Client: The target is the abortive phage infection protein from Bacillota.

Target sequence: MYYNNENKNFKNVRKTIMVYDYIMNNYENGDPIFLSDLPGNSRDYLRQEMKKLVDDGKLERLYNGVYYLSYLTILGTKGHISIDKYLDKKYLCINGKVSGYITGLMLANTYGFTTQNPACYEICSNEATTKQRKRKIDGNTIIVYKPVTEVTEKNKSALQFLDLMSTIDKYSEVSGAELSAKIKKFADTEKVDFSLVQKYLPLYPDKVYRNIYNGGLMGELV

Starting binder: SRKEYKEIYDEIFEFWLDNFKLYDVIKKNPDKYSKKDRKKVKKRLQEINELYEELMESERRDRDRGDDDDDDFDRFRRLLRLLRRL

The two are predicted to dock like this:
């Protein structure tokens, strides 16, 4: 009944919290709002309240269970979800834990191996249930890949490095010593653990060995 | 020239790959291979890497000077053959 019964009082407080007031205090414009992250005991109640807020023009519904605040940009145009925040929360850092990484052409472009602009987001995530899935989210094309092993804080950069080496021959606009220098800079910047690279390397196609060799990094694997 | 460098790089790669895969097998089977076996293959991998780096530096110098040194190609092939004997 006293402080030892805080669970009972907490549940009562959660039942009386106005859903919109909670959203306004905890979310910013463009933030994804996942129904599963909202407090409350009744999913049916929360769905009903979210529907009211969408009908009132206070929220936009992206799809079942995912929303964002309705807002206008400083140009007076209709605001959209932040795709980067959506990907981060859904795939890359789930519940505060590293769960995935950026890969593919997007990765190569981000680190300066190519000037080609990616037409889609490519990510590798523990959330993946199939080898590859294409999704379209608020007009953005996302390709989600299943990792060769569970992604963690400790191994993310090693797995990302191996993905880069899987495709660098296809995407790199540089070669020779310049390519080697860029790969070494990536590995240093991302703190790639080459003992983990060596551990996971047999899970990757044989071309990865040659790409690491051509990048001048074979000495890191001993 | 560029063809000669590519051929030597390819020879070094094949030798490296064979030894790297052997090293991995040795590390994963410590009850079947001695520590001496492991050190021997590790040393060979280090020497292959040193040869690769010398070849890359030779290629860089040729590019900067704008000429090829054909004696270097024979030297690298001889060094690689010596490493295969160890």
């Amino acid at each position: 009944m006293y402080y030892n019964n805080e669970n009972k009082n907490f549940k009562n407080v959660r039942k009386t919290i106005m859903v919109y007031d909670y959203i306004m205090n905890n979310y910013e414009n463009g933030d994804p709002i996942f129904l599963s992250d909202l407090p409350g005991n009744s999913r049916d109640y929360l769905r009903q309240e979210m529907k009211k807020l969408v009908d009132d023009g206070k929220l936009e519904r992206l799809y079942n269970g995912v929303y964002y605040l309705s807002y206008l940009t400083i140009l007076g145009t209709k605001g959209h979800i932040s795709i980067d925040k959506y990907l981060d929360k859904k795939y890359l850092c789930i519940n505060g834990k590293v769960s995935g990484y950026i890969t593919g052409l997007m990765l190569a472009n981000t680190y300066g191996f190519t000037t080609q602009n990616p037409a889609c987001y490519e990510i590798c995530s523990n959330e993946a249930t199939t080898k590859q899935r294409k999704r379209k989210i608020d007009g953005n094309t996302i390709i989600v890949y299943k990792p060769v092993t569970e992604v963690t804080e400790k191994n993310k950069s090693a797995l990302q490095f191996l993905d880069l080496m899987s495709t660098i021959d296809k995407y790199s606009e540089v070669s020779g010593a310049e390519l080697s220098a860029k790969i070494k800079k990536f590995a240093d910047t991302e703190k790639v653990d080459f003992s983990l690279v060596q551990k996971y390397l047999p899970l990757y196609p044989d071309k990865v060995y040659r790409n690491i060799y051509n990048g001048g990094l074979m000495g890191e694997l001993v | 020239s560029r063809k000669e460098y590519k051929e030597i790089y390819d020879e070094i790669f094949e030798f490296w790959l064979d030894n790297f895969k052997l090293y991995d097998v040795i590390k994963k089977n410590p009850d079947k291979y001695s520590k001496k076996d492991r050190k021997k293959v590790k040393k060979r991998l280090q020497e292959i890497n040193e040869l690769y780096e010398e070849l890359m530096e030779s290629e860089r110098r040729d590019r900067d000077r704008g000429d090829d040194d054909d004696d270097d190609f024979d030297r690298f092939r001889r060094l690689l053959r010596l490493l295969r004997r160890l």

Consultant: Every structure and binding effect discussed here is computed rather than measured.

Client: What happens with I12M and F13Y in the binder's first helix?

Consultant: The modelled interface improves greatly, and this design becomes the incumbent. Binder Tyr13 keeps phenylalanine's contacts with target Tyr209, Arg210 and Tyr213 and adds a hydrogen bond to the Arg210 backbone, while binder Met12 only grazes Tyr213, where isoleucine rested. Nearby, binder Trp16 trades target Leu221 for Tyr213. The new hydroxyl is a plausible contributor, but the two changes cannot be separated.

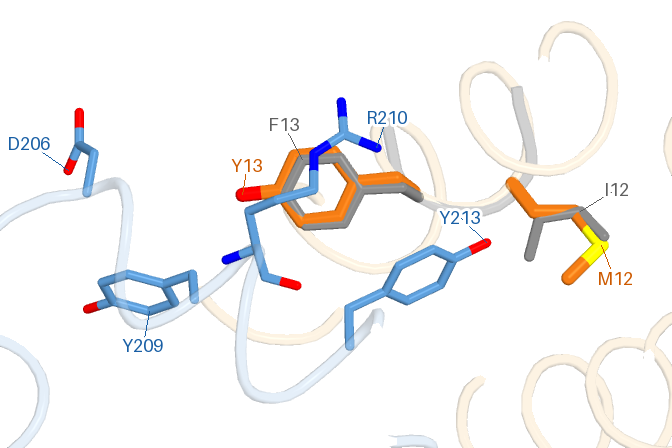
F13Y and I12M near target Asp206, Tyr209, Arg210 and Tyr213, with old side chains gray, new ones orange and target residues blue. These views use one predicted model apiece and draw its polar contacts as dashes; the text follows the consensus of the predictions, so the two can differ.

Client: What about Y13H with L45I?

Consultant: Predicted binding is severely impaired, so the incumbent stays. Binder Tyr13 lay against target Tyr209, Arg210 and Tyr213, and binder Leu45, in the second helix, against target Val222. Neither replacement can be placed reliably, leaving no new contacts to interpret.

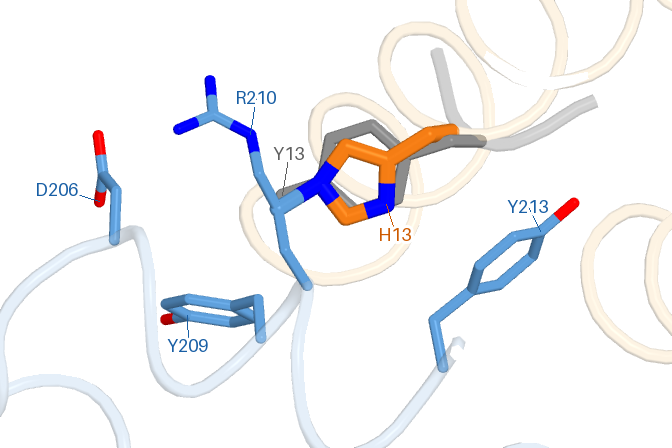
Y13H beside target Asp206, Tyr209, Arg210 and Tyr213.

Client: And R60E, in the second helix?

Consultant: The modelled interface is essentially unchanged, and arginine stays. Neither side chain holds a lasting target contact here, which may explain why reversing the charge matters little.

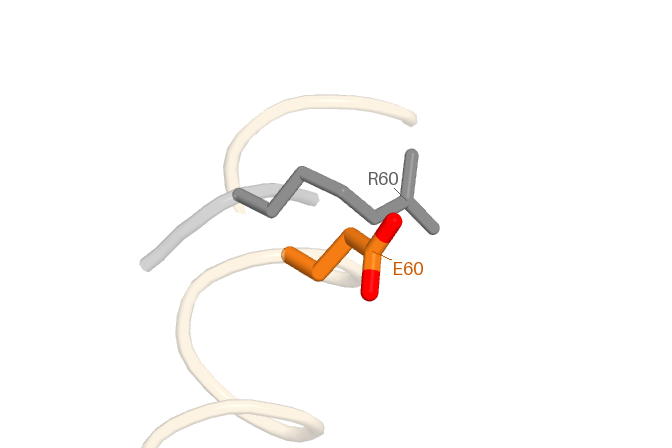
R60E, with no target residue near enough to draw.

Client: What does Y13H do alone?

Consultant: The modelled interface deteriorates sharply, again without a reliable placement, so this change is damaging even without L45I. Histidine's smaller, more polar ring probably cannot reproduce tyrosine's packing or reach the backbone of target Arg210. Binder Tyr13 stays.

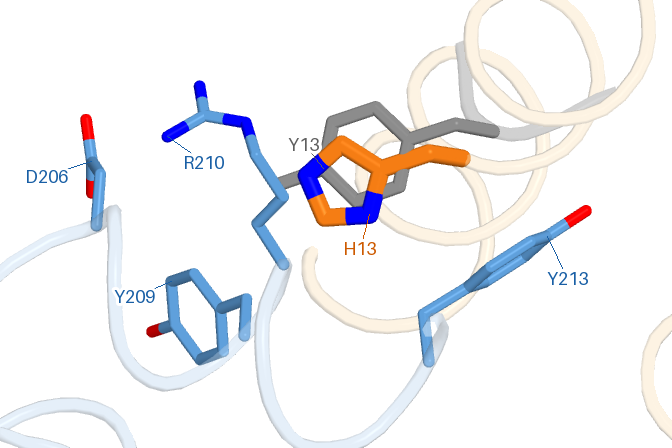
Y13H among target Asp206, Tyr209, Arg210 and Tyr213.

Client: How does I48M fare, in the second helix?

Consultant: Predicted binding holds level, and the change is dropped. Both side chains merely brush target Met218. A salt bridge appears between binder Lys21 and target Asp206, without evident benefit.

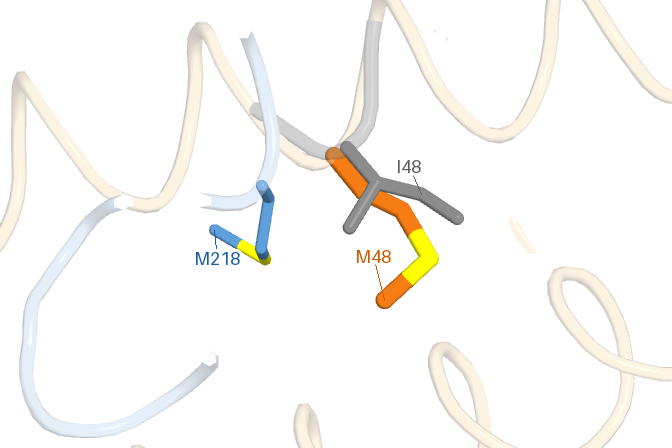
I48M near target Met218.

Client: What about F20Y, in the first helix?

Consultant: It is predicted to improve binding and joins the incumbent. The ring still meets target Leu201, Tyr209 and Leu221 but leaves Gln198. Binder Trp16 regains target Leu221, while binder Asn49 loses a hydrogen bond to the backbone of target Gly219. Better neighbouring packing might account for the gain, since the added hydroxyl shows no hydrogen bond to the target.

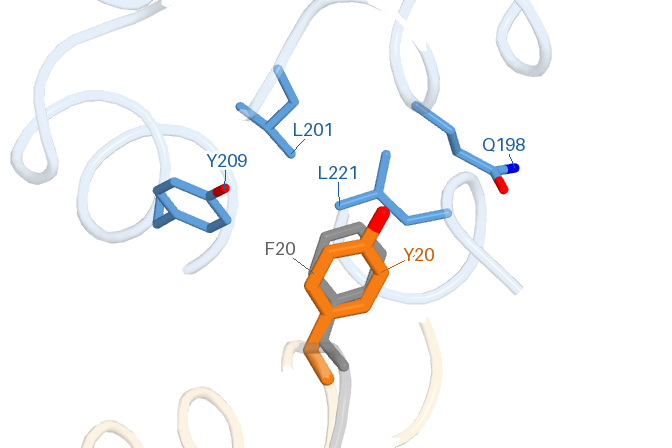
F20Y with target Gln198, Leu201, Tyr209 and Leu221.

Client: And L17F together with Y52H?

Consultant: The modelled interface improves, and both are carried forward. Binder Phe17 meets target Tyr209 as leucine did, now pairing aromatic rings. In the second helix, binder His52 keeps tyrosine's packing against target Tyr213 and Met218 and its hydrogen bond to the Tyr213 backbone, but gives up target Asn214 and Gly216.

Elsewhere, binder Met12 settles against target Tyr213, binder Glu14 forms a salt bridge with target Arg210, and binder Lys21 hydrogen-bonds to target Tyr209. The first helix may sit more snugly, though neither change can take sole credit.

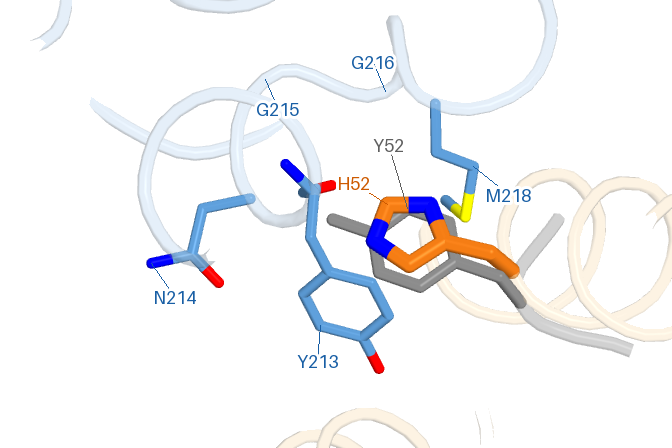
Y52H beside target Tyr213, Asn214, Gly215, Gly216 and Met218.

Client: What comes of D24Q, in the first helix?

Consultant: It is predicted to impair binding greatly, so the incumbent stands. Aspartate had no lasting target contact, and glutamine only skims target Gln198. Meanwhile binder Tyr20 loses target Leu201, and binder Lys21 loses its hydrogen bond to target Tyr209. The aspartate may help position these neighbours.

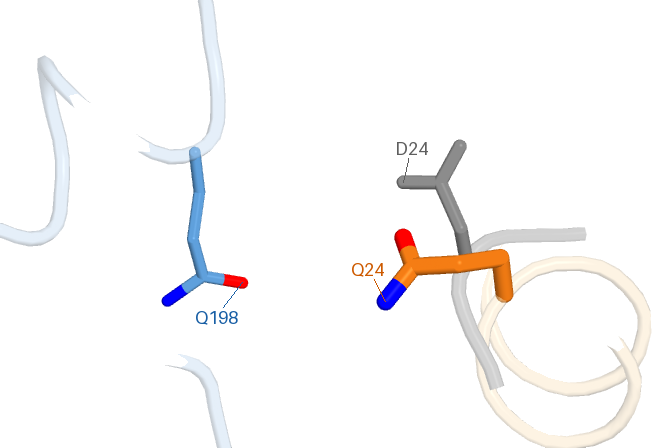
D24Q near target Gln198.

Client: And K42V, in the second helix?

Consultant: The modelled interface deteriorates, and lysine stays. Both residues rest against target Val222, but binder Lys21 loses its hydrogen bond to target Tyr209. Lysine's long stem already offers a nonpolar surface, and valine, which branches next to the backbone, may suit the helix less well.

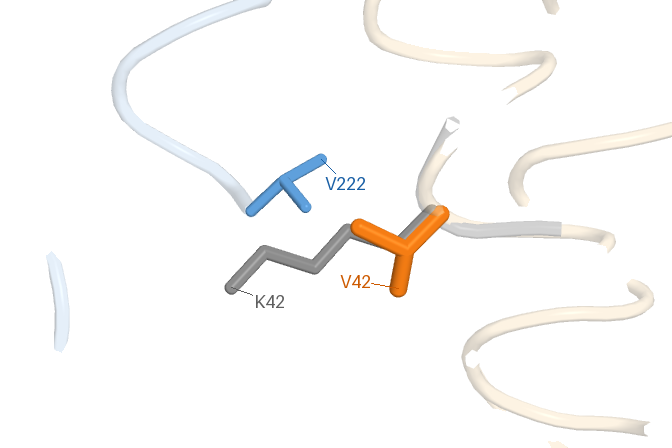
K42V beside target Val222.

Client: What does M12A do?

Consultant: It impairs predicted binding and is set aside. Binder Met12 lies against target Tyr213, which alanine scarcely reaches. A lone methyl group probably covers too little of that ring.

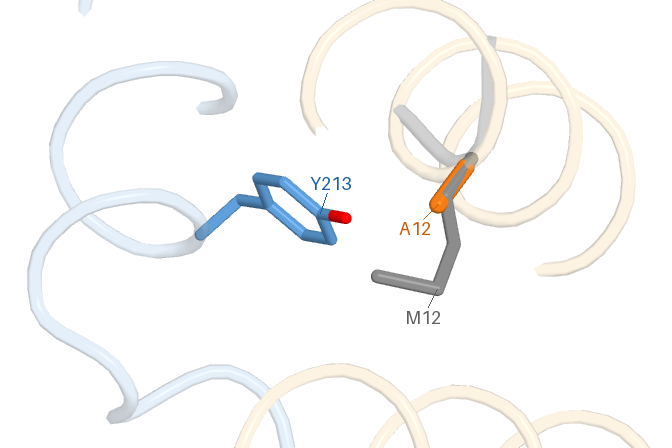
M12A beside target Tyr213.

Client: How about Y9F in the first helix, with L82E in the third?

Consultant: The modelled interface deteriorates, so neither is kept. Binder Phe9 preserves the backbone hydrogen bond to target Tyr213, and binder position 82 has no stable target contact either way. However, binder Met12 and Tyr20 lose their packing against target Tyr213 and Leu201, respectively. The contacts do not reveal which change is responsible.

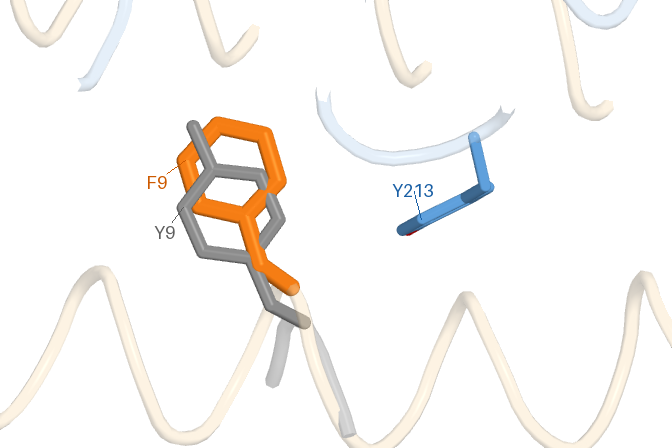
Y9F near target Tyr213.

Client: And Y9F with K40D, in the second helix?

Consultant: Predicted binding is about the same, and the incumbent remains. Binder Phe9 keeps its backbone hydrogen bond and also leans against target Tyr213, while binder position 40 stays unengaged. This hints that L82E caused the previous setback, although K40D could be masking a cost of Y9F.

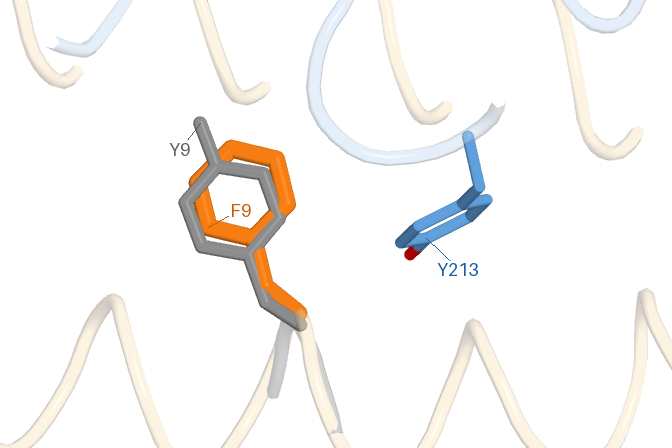
Y9F alongside target Tyr213.

Client: What if Y9F comes with D24Q?

Consultant: The pair is predicted to impair binding and is discarded. Binder Phe9 retains its backbone bond, and binder Gln24 now hydrogen-bonds to target Gln198. Yet, as with D24Q alone, binder Tyr20 loses target Leu201 and binder Lys21 its bond to target Tyr209. A new hydrogen bond apparently need not repay losses nearby.

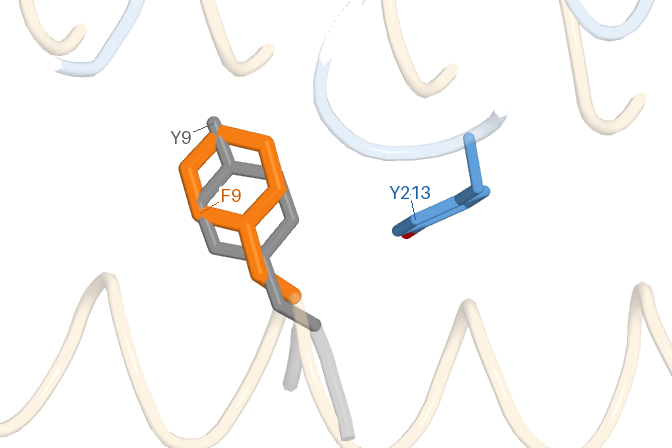
Y9F next to target Tyr213.

Client: What about D24Q with the loop change D67G?

Consultant: The modelled interface deteriorates markedly, and neither is adopted. Binder Gln24 only brushes target Gln198 and Leu221, and binder position 67 has no persistent contact before or after. The losses at binder Tyr20 and Lys21 recur, and binder Trp16 leaves target Tyr209. Given its effect alone, D24Q could account for the decline.

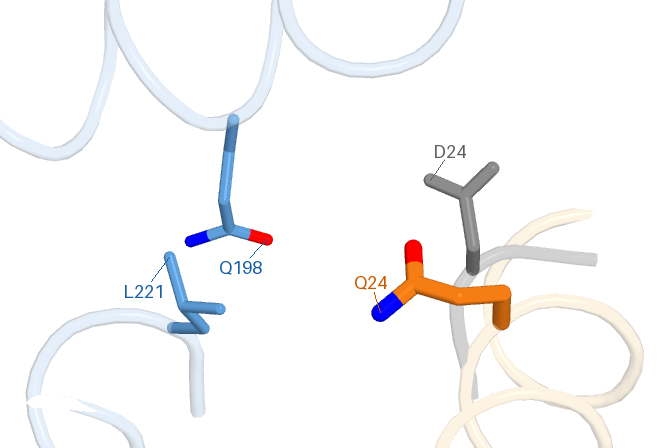
D24Q near target Gln198 and Leu221.

Client: How do Y20W and R60M fare?

Consultant: They greatly impair predicted binding, so the incumbent holds. Binder Trp20 keeps target Tyr209 and Leu221 and bonds to the latter's backbone, but exchanges target Leu201 for Gln198. Binder Met60 touches target Ala177, as arginine does in the incumbent. Binder Trp16 loses packing against target Tyr209, and binder Lys21 and His52 lose their hydrogen bonds. The bulkier ring may unseat its neighbours, though R60M could contribute.

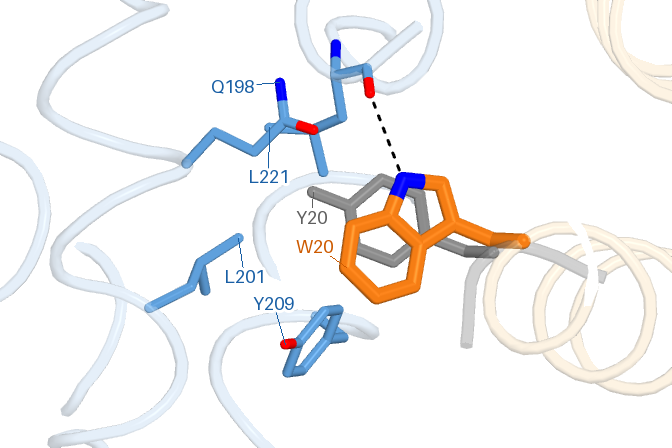
Y20W among target Gln198, Leu201, Tyr209 and Leu221.

Client: And K6E, in the first helix, with K42V?

Consultant: The modelled interface deteriorates, and both are dropped. Binder position 6 has no regular target partner with either charge. Binder Val42 still meets target Val222, and binder Lys21 again loses its hydrogen bond, mirroring K42V alone.

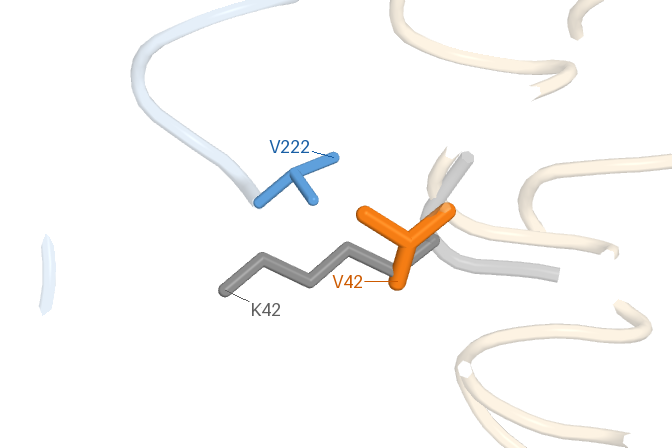
K42V next to target Val222.

Client: What about K28Q in the first helix and M56L in the second?

Consultant: This design is predicted to impair binding severely and is rejected. Binder Gln28 loses lysine's faint touch on target Pro202, while binder Leu56 keeps target Ala177 and adds Ser180. Target Tyr213 loses both its packing with binder Met12 and its hydrogen bond with binder His52. Branched leucine might shift the helices, but neither change is isolated.

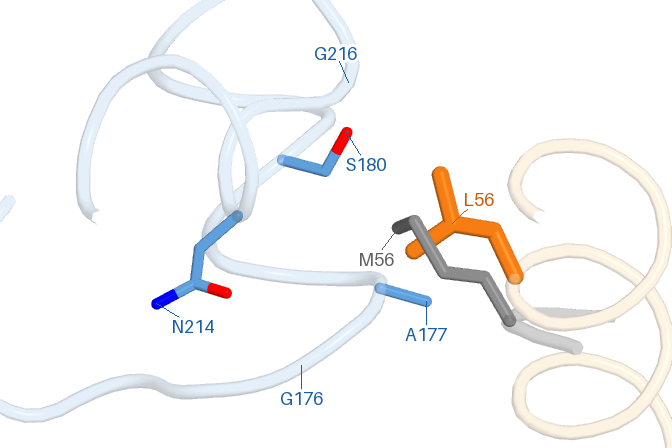
M56L with target Gly176, Ala177, Ser180, Asn214 and Gly216.

Client: Which design is best overall?

Consultant: The incumbent carrying I12M, F13Y, L17F, F20Y and Y52H. Its interface is modelled with confidence and greatly improves on the start.

Final binder: SRKEYKEIYDEMYEFWFDNYKLYDVIKKNPDKYSKKDRKKVKKRLQEINELHEELMESERRDRDRGDDDDDDFDRFRRLLRLLRRL

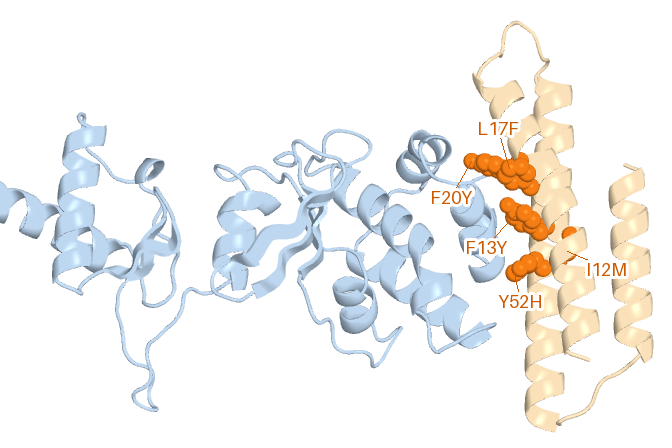
The whole final complex, with the target pale blue, the binder pale orange and side chains that differ from the start as orange spheres.

Client: What does this target want from a binder?

Consultant: The predictions favor an aromatic helix face against target Tyr209 and Tyr213, extending to Leu201, Met218 and Leu221. Binder Tyr13, Trp16, Phe17 and Tyr20 supply it, helped by a long nonpolar side chain at position 12. Around that core, acidic binder Asp10 and Glu14 pair with target Arg210, while binder Lys21 and Lys27 hydrogen-bond to target Tyr209 and Gln198, respectively. From the second helix, binder His52 bonds to the backbone of target Tyr213, binder Lys42 and Leu45 cover target Val222, and binder Met56 and Arg60 meet target Ala177.

In the binder, the predictions disfavor histidine at 13, alanine at 12, valine at 42 and glutamine at 24, even though Asp24 has no lasting target contact. Tryptophan at 20 and leucine at 56 also warrant caution, though each appears only alongside another change.